# Nanobody variants against a DUF6950 domain-containing protein

The starting design was a nanobody (VHH) modelled against a DUF6950 domain-containing protein from Hyphomicrobiales, with CDR2 and CDR3 making most of the contact. All structures and binding effects were computed with a model rather than measured.

Target: MNLKAFIEAPRHHAWGGVDGDDCMTLLATWVAEITGVDPAASLRGTYRDREGADAIIAEAGGMVPLVERLVLPSLCRRVQLPADGDIAVVAGPDGHEAGAIRFGPLWAMMSLRGVMAKRWDAKAIWRPIHA

Starting nanobody: QVQLQESGGGLVQAGGSLRLSCAASGRTLDDVAVGWYRQAPGKEREFVATILEDLLIKYADSVKGRFTISRDNAKNTVYLQMNSLKPEDTAVYYCAAAINWLFSEAVRESQYDYWGQGTQVTVSS

Modelled complex:
Amino acid sequence: MNLKAFIEAPRHHAWGGVDGDDCMTLLATWVAEITGVDPAASLRGTYRDREGADAIIAEAGGMVPLVERLVLPSLCRRVQLPADGDIAVVAGPDGHEAGAIRFGPLWAMMSLRGVMAKRWDAKAIWRPIHA
Amino acid sequence: QVQLQESGGGLVQAGGSLRLSCAASGRTLDDVAVGWYRQAPGKEREFVATILEDLLIKYADSVKGRFTISRDNAKNTVYLQMNSLKPEDTAVYYCAAAINWLFSEAVRESQYDYWGQGTQVTVSS
């Protein structure tokens, strides 16, 4: 599935990333489309609400360490400058973090209502490795 | 808060062209979807075109190939170039903006929270 089709597909929010995605698992679903391997497979269905997601993030030491544990080194490589289809941890003006996918000059992210995009700052960027 | 002002409407003969402008203030349009809707007398308001960046552009089937939506970030303005106009294009044209809209629902009117006052386009035969 190409990037534009992925971003525009009807998607809905689901904590735990089963039959949907949350702010952590959307980027994993995209990595799985590119690589054939789901970096979040062991996490899907292990939590059902925000509290559960927050606990997983906290145990990893934050969202950046969590994503690195899941995707490095075999599925992605760390990069400094974004390109279309890169994944990232981004932060809004108030410091709220989310997993995101680069789409042009924007970061696409899962919200409670579906996929939307913002010009948030990237804290870390990774590029999926094509098989 | 976004304030929108349409301009460029008027009377034109069939086959002619007009360019509508939607100037925004209060916020830059960087990550804001901007759309055009129109309402003919006695009809429901209908989708015409929408743009988010230069990456996501959608048109109603009735205007594809004739209308072009574009934006100029330096002027914080979105344009609708209307070519090959037909009498059925006669309507009040509204500019609308959505700050938190969904990619899968880009043409849904309820996603647009801020609306201009409208500009009349009349196409005579």
């Amino acid at each position: 599935m190409n990037l534009k089709a992925f971003i525009e597909a009807p998607r809905h929010h689901a904590w735990g990333g089963v039959d949907g995605d949350d702010c952590m698992t959307l980027l994993a679903t995209w990595v799985a489309e590119i690589t054939g391997v789901d970096p979040a497979a062991s996490l899907r269905g292990t939590y059902r609400d925000r509290e559960g997601a927050d606990a997983i993030i906290a145990e990893a030491g934050g969202m950046v360490p969590l994503v690195e544990r899941l995707v490095l080194p075999s599925l992605c490589r760390r990069v400094q400058l974004p390109a279309d289809g890169d994944i990232a941890v981004v932060a809004g003006p108030d410091g709220h973090e989310a997993g995101a996918i680069r789409f042009g000059p924007l970061w696409a992210m899962m919200s409670l209502r579906g996929v939307m995009a913002k010009r948030w700052d990237a804290k870390a960027i990774w590029r999926p490795i094509h098989a | 808060q976004v304030q929108l002002q349409e301009s460029g409407g008027g009377l034109v003969q069939a086959g002619g062209s007009l360019r509508l402008s939607c100037a925004a203030s209060g916020r830059t349009l960087d990550d804001v979807a901007v759309g055009w809707y129109r309402q003919a007398p006695g009809k429901e308001r209908e989708f015409v075109a929408t743009i988010l960046e230069d990456l996501l552009i959608k048109y109603a089937d009735s205007v594809k190939g004739r209308f072009t939506i574009s934006r100029d970030n330096a002027k914080n303005t979105v344009y609708l170039q209307m070519n090959s106009l037909k009498p059925e294009d006669t309507a009040v044209y509204y500019c609308a903006a959505a700050i938190n809209w969904l990619f899968s629902e880009a043409v849904r009117e309820s996603q647009y929270d801020y609306w201009g006052q409208g500009t009349q386009v009349t196409v005579s035969s």

Numbering is sequential along each chain, not by an antibody scheme. CDR3 lay along target residues R113 to K118, and its F103 formed a backbone hydrogen bond with target V115. CDR2 covered target F103 to L106, while binder E53 and K58 formed salt bridges with target R119 and E8, respectively. Each candidate was compared with its parent, the best design up to that point.

## L55V/F103I

Binder L55 rested on target F103, G104 and P105, while binder F103 contacted target I7, F103 and V115 to A117. The swaps were predicted to boost binding and were kept. V55 retained target P105, and I103 met target I7, E8 and M116 with its backbone bond intact. Smaller hydrophobic side chains may have fitted more easily, though neither swap was tested alone.

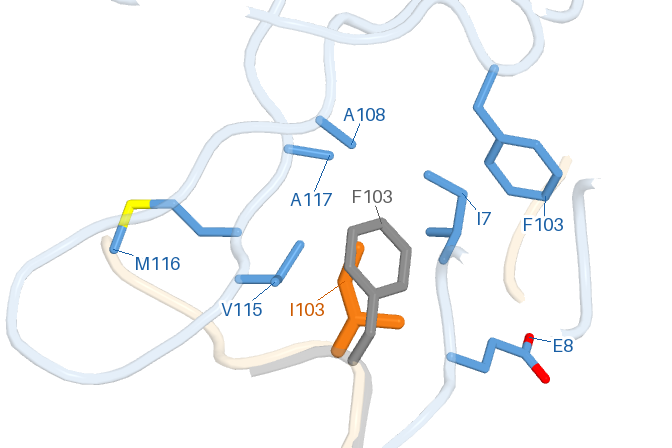
F103I near target I7, E8, F103 and V115 to A117, with the old side chain gray, the new one orange and target residues blue. Here and below, any dashes link polar atoms that lie close in one sampled model; the text counts only contacts that most of the models share.

## W101F

In CDR3, W101 only grazed target V115 and M116. This candidate was expected to be a stronger binder and became the parent. F101 was similarly peripheral, but contacts shifted elsewhere, including a restored salt bridge from binder K58 to target E8. The benefit may therefore have been indirect.

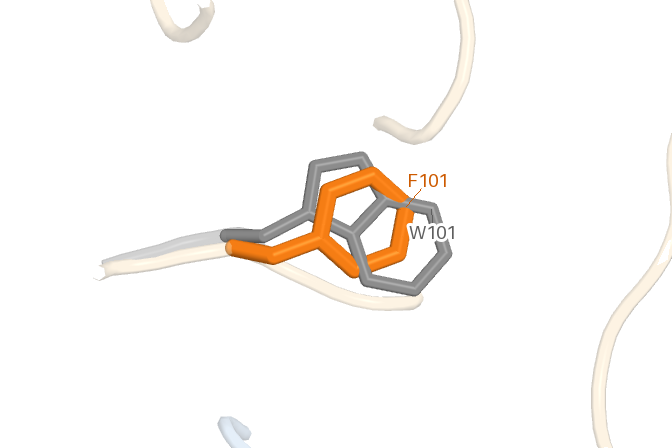
W101F, with no target residue close enough to be drawn.

## I99L/R108W

Binder I99 hydrogen-bonded through its backbone to target K118, and binder R108 sat near the like-charged target R113. Swapping both was predicted to diminish binding. L99 kept the bond, W108 found no lasting contact, and the binder's K58 salt bridge disappeared. Any relief of charge repulsion was apparently outweighed.

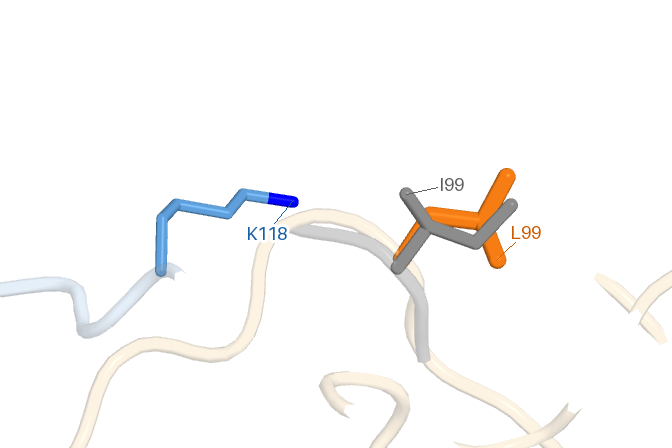
I99L beside target K118.

## L102E/S104I

Binder L102 lay against target R113, G114 and M116, while binder S104 skimmed target E8 to P10. A much weaker binder was expected from this pair. E102 gained a salt bridge with target R113 but left G114 and M116, and I104 settled on target P10. Lost hydrophobic contact at 102 or extra bulk at 104 could have been responsible.

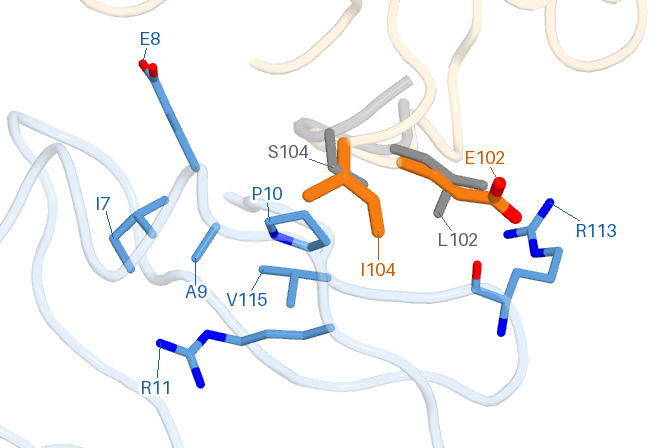
L102E/S104I with target I7 to R11, R113 and V115.

## D31G/L102I

In CDR1, D31 contacted target K118 and R119 and hydrogen-bonded to the latter's backbone; binder L102 covered target R113, G114 and M116. Together the swaps were predicted to boost binding, and both were carried forward. G31 gave up the aspartate's contacts, whereas I102 kept the leucine's. Binder N100 gained a backbone hydrogen bond to target R113 and binder S104 reached target P10, suggesting a better-seated CDR3.

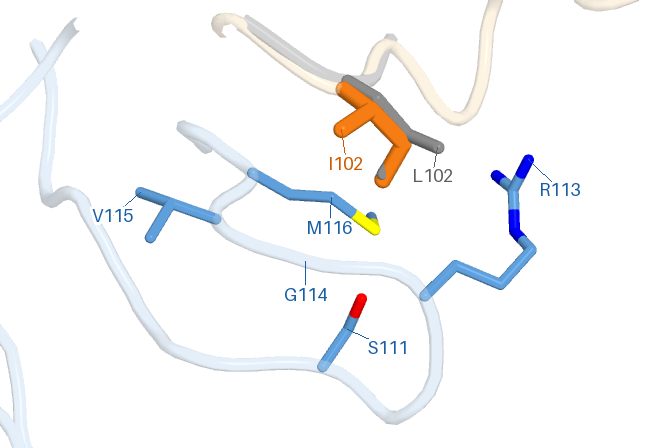
L102I with target S111 and R113 to M116.

## L52D/I103Y

Binder L52 leaned on target L106, and binder I103 on target I7 and E8. The candidate was expected to be a far weaker binder. D52 largely withdrew from L106, while Y103 kept the backbone bond and reached target I7, F103, M116 and A117. A charge beside a hydrophobic patch was a plausible cost, as was the return of a large ring at 103.

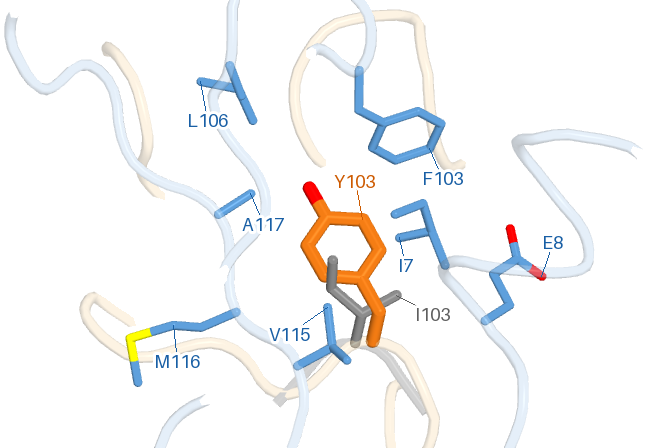
I103Y among target I7, E8, F103, L106 and V115 to A117.

## G31L/S104W

Binder G31 scarcely reached target A117, and binder S104 sat on target P10. These swaps were predicted to diminish binding sharply. L31 made a backbone hydrogen bond to target R119 and W104 covered target A9 and P10, but binder N100 lost its bond to target R113. The bulky tryptophan may have displaced CDR3.

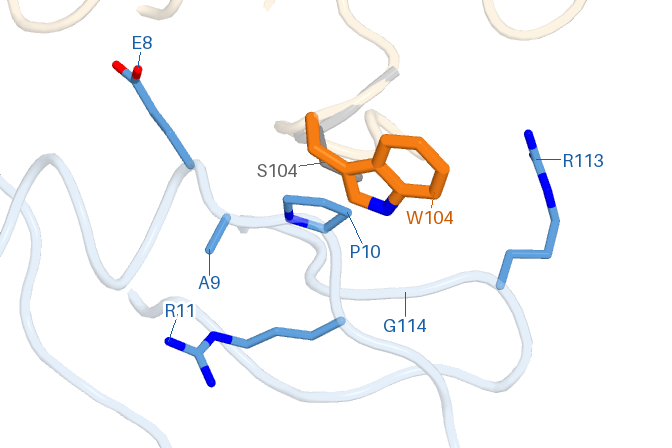
S104W with target E8 to R11, R113 and G114.

## K58R

Binder K58 had no persistent target contact in this parent. Predicted binding was essentially unchanged by the swap, so lysine stayed. R58 also lacked a steady partner, which probably explained the neutral exchange of two positive side chains.

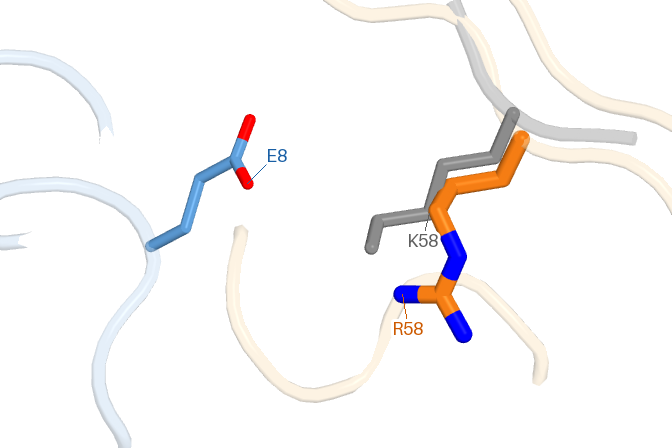
K58R near target E8.

## D30Y/I102F

Binder D30 touched target R119, and binder I102 touched target R113, G114 and M116. The result was expected to be a much weaker binder. Y30 stayed on R119, but F102 lost G114, and the binder's N100 and S104 lost target R113 and P10. Removing an acid beside arginine, or crowding CDR3 with a ring, may have contributed.

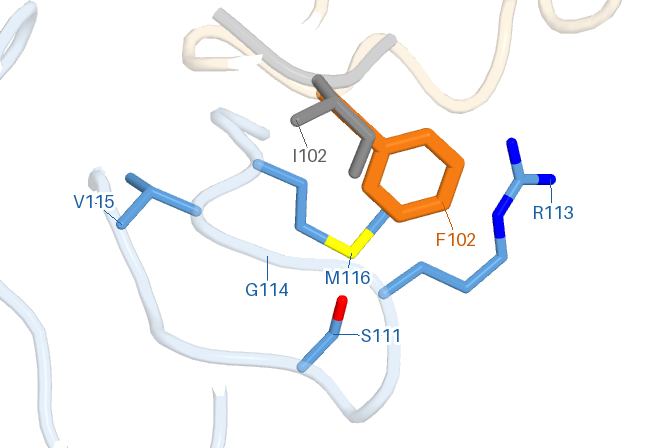
I102F with target S111 and R113 to M116.

## E53D/I103H

Binder E53 lay across target P105 and L106 while pairing with R119, and binder I103 contacted target I7, E8 and V115. The combination was predicted to diminish binding. D53 kept the salt bridge but lost P105; H103 lost I7 and the backbone bond to V115. Both the shorter acid and the more polar ring probably fitted less well.

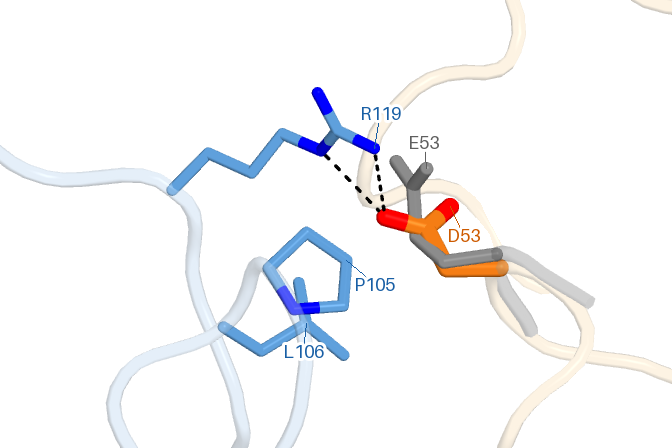
E53D with target P105, L106 and R119.

## E53D/V55F

Binder E53, on target P105, L106 and R119, was shortened alongside a swap at V55, which only brushed target F103 to P105. This candidate was expected to be a weaker binder. F55 engaged that stretch fully, yet D53 again lost P105. The shared swap suggested that glutamate's length mattered, although it was never isolated.

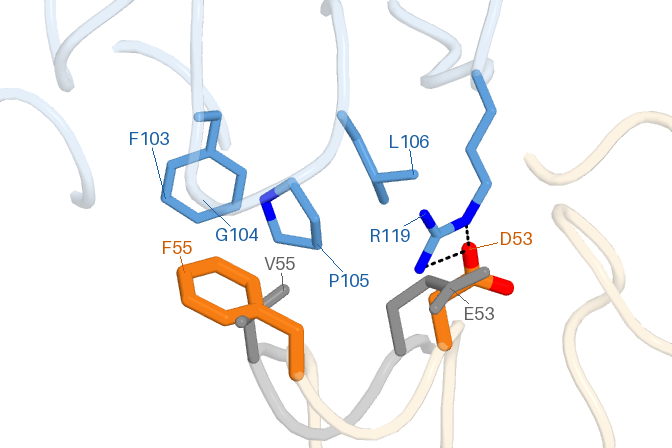
E53D/V55F with target F103 to L106 and R119.

## G31D/L56V

Binder G31 made only marginal contact with target A117, while binder L56 touched target E8 and F103. The swaps were predicted to boost binding, making this the new parent. The restored D31 recovered its contacts with target K118 and R119, V56 kept target F103, and binder V55 gained a backbone hydrogen bond to target K4. An acid beside two basic residues may have outweighed some lost CDR3 contacts, but V56 could also have helped.

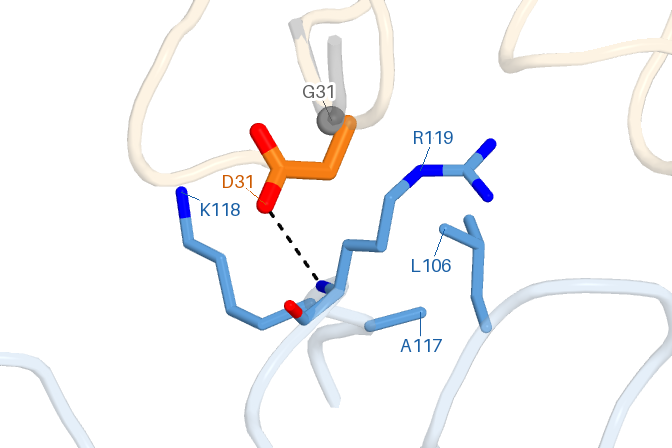
G31D with target L106 and A117 to R119.

## D54Y/S104G

Binder D54 lay at the fringe of target P105, and binder S104 rested on target P10. Replacing both was predicted to diminish binding greatly. Y54 had no stable contact, G104 loosened from P10, and binder D30 lost a salt bridge with target R119. These losses, perhaps with glycine's added flexibility, seemed to outweigh new backbone bonds to target K4.

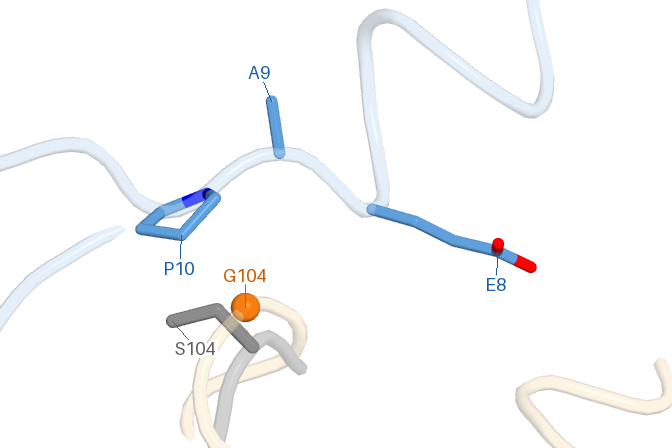
S104G beside target E8, A9 and P10.

## L52V/F101V

Binder L52 contacted target L106, whereas binder F101 lightly touched target V115 and M116. The double valine candidate was expected to be a far weaker binder. V52 no longer held L106, and V101 remained peripheral. Valine was probably too short at 52, though losing the ring at 101 may also have altered CDR3.

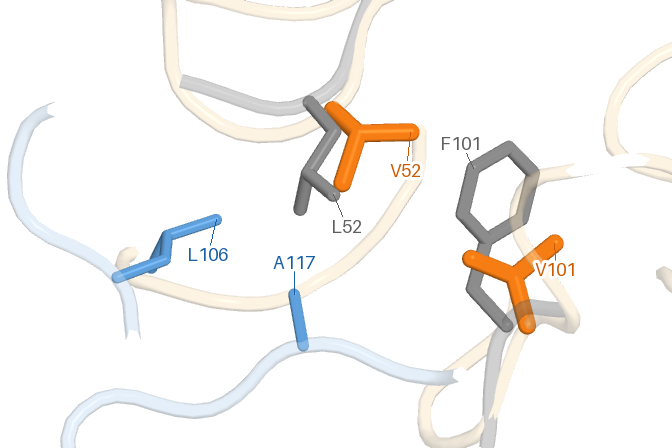
L52V/F101V with target L106 and A117.

## E53Y/D54F

Binder E53 paired with target R119 and covered P105 and L106, while binder D54 just reached P105. The two aromatic swaps were predicted to diminish binding substantially. The nanobody shifted, placing Y53 on target F103 to P105 and F54 loosely near target K4. Losing the E53 salt bridge may have removed an anchor, even though binder D31 now paired with R119.

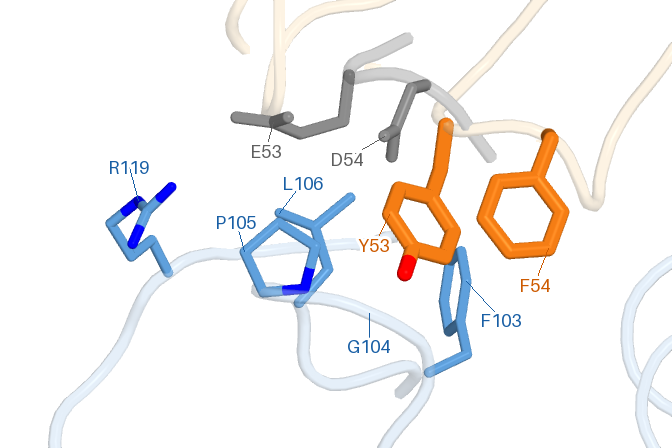
E53Y/D54F with target F103 to L106 and R119.

## D31W/V56R

Binder D31 engaged target K118 and R119, and binder V56 lay on target F103. This candidate was expected to be a much weaker binder. It could not be placed reliably on the target, so no contacts explained the result. Chemically, it removed an acid from a basic patch and put a charge at a hydrophobic one.

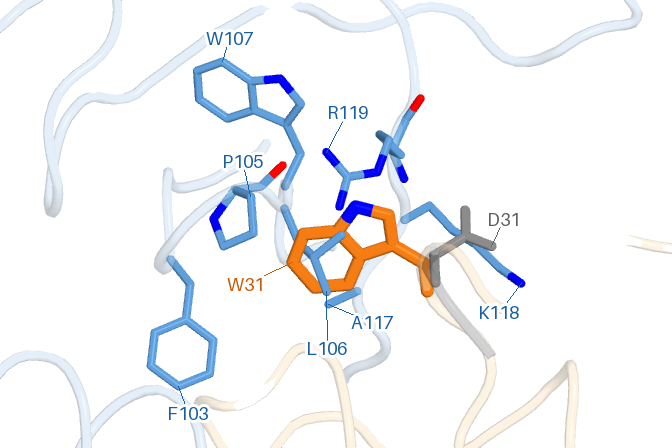
D31W laid onto the parent's pose, with target F103, P105 to W107 and A117 to R119.

## Overall design and target preferences

The best design came from the G31D/L56V candidate and differed from the start by L55V/L56V/W101F/L102I/F103I. It was expected to be a far stronger binder than the start, and its interface was modelled with confidence.

Final nanobody: QVQLQESGGGLVQAGGSLRLSCAASGRTLDDVAVGWYRQAPGKEREFVATILEDVVIKYADSVKGRFTISRDNAKNTVYLQMNSLKPEDTAVYYCAAAINFIISEAVRESQYDYWGQGTQVTVSS

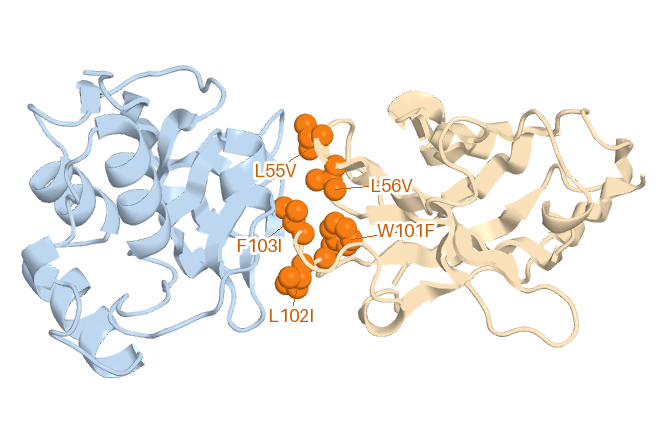
The final complex, with the target pale blue, the binder pale orange and side chains that differ from the start as orange spheres.

The predictions favored acidic binder residues at 30, 31 and 53, facing the basic patch of target K118 and R119, with glutamate at 53 also reaching target P105. In CDR2, they favored leucine at 52 against target L106 and compact valines at 55 and 56 against target F103.

In CDR3, they favored phenylalanine at 101, isoleucines at 102 and 103, and serine at 104 beside target P10. Backbone hydrogen bonds from binder 99, 100 and 103 held this loop to target K118, R113 and V115.

The predictions argued against charges at 52, 56 and 102, rings at 102 and 103, aromatic replacements for the interface acids, and either bulk or glycine at 104. Most swaps came in pairs, so these preferences remained inferences; only W101F was predicted to boost binding on its own.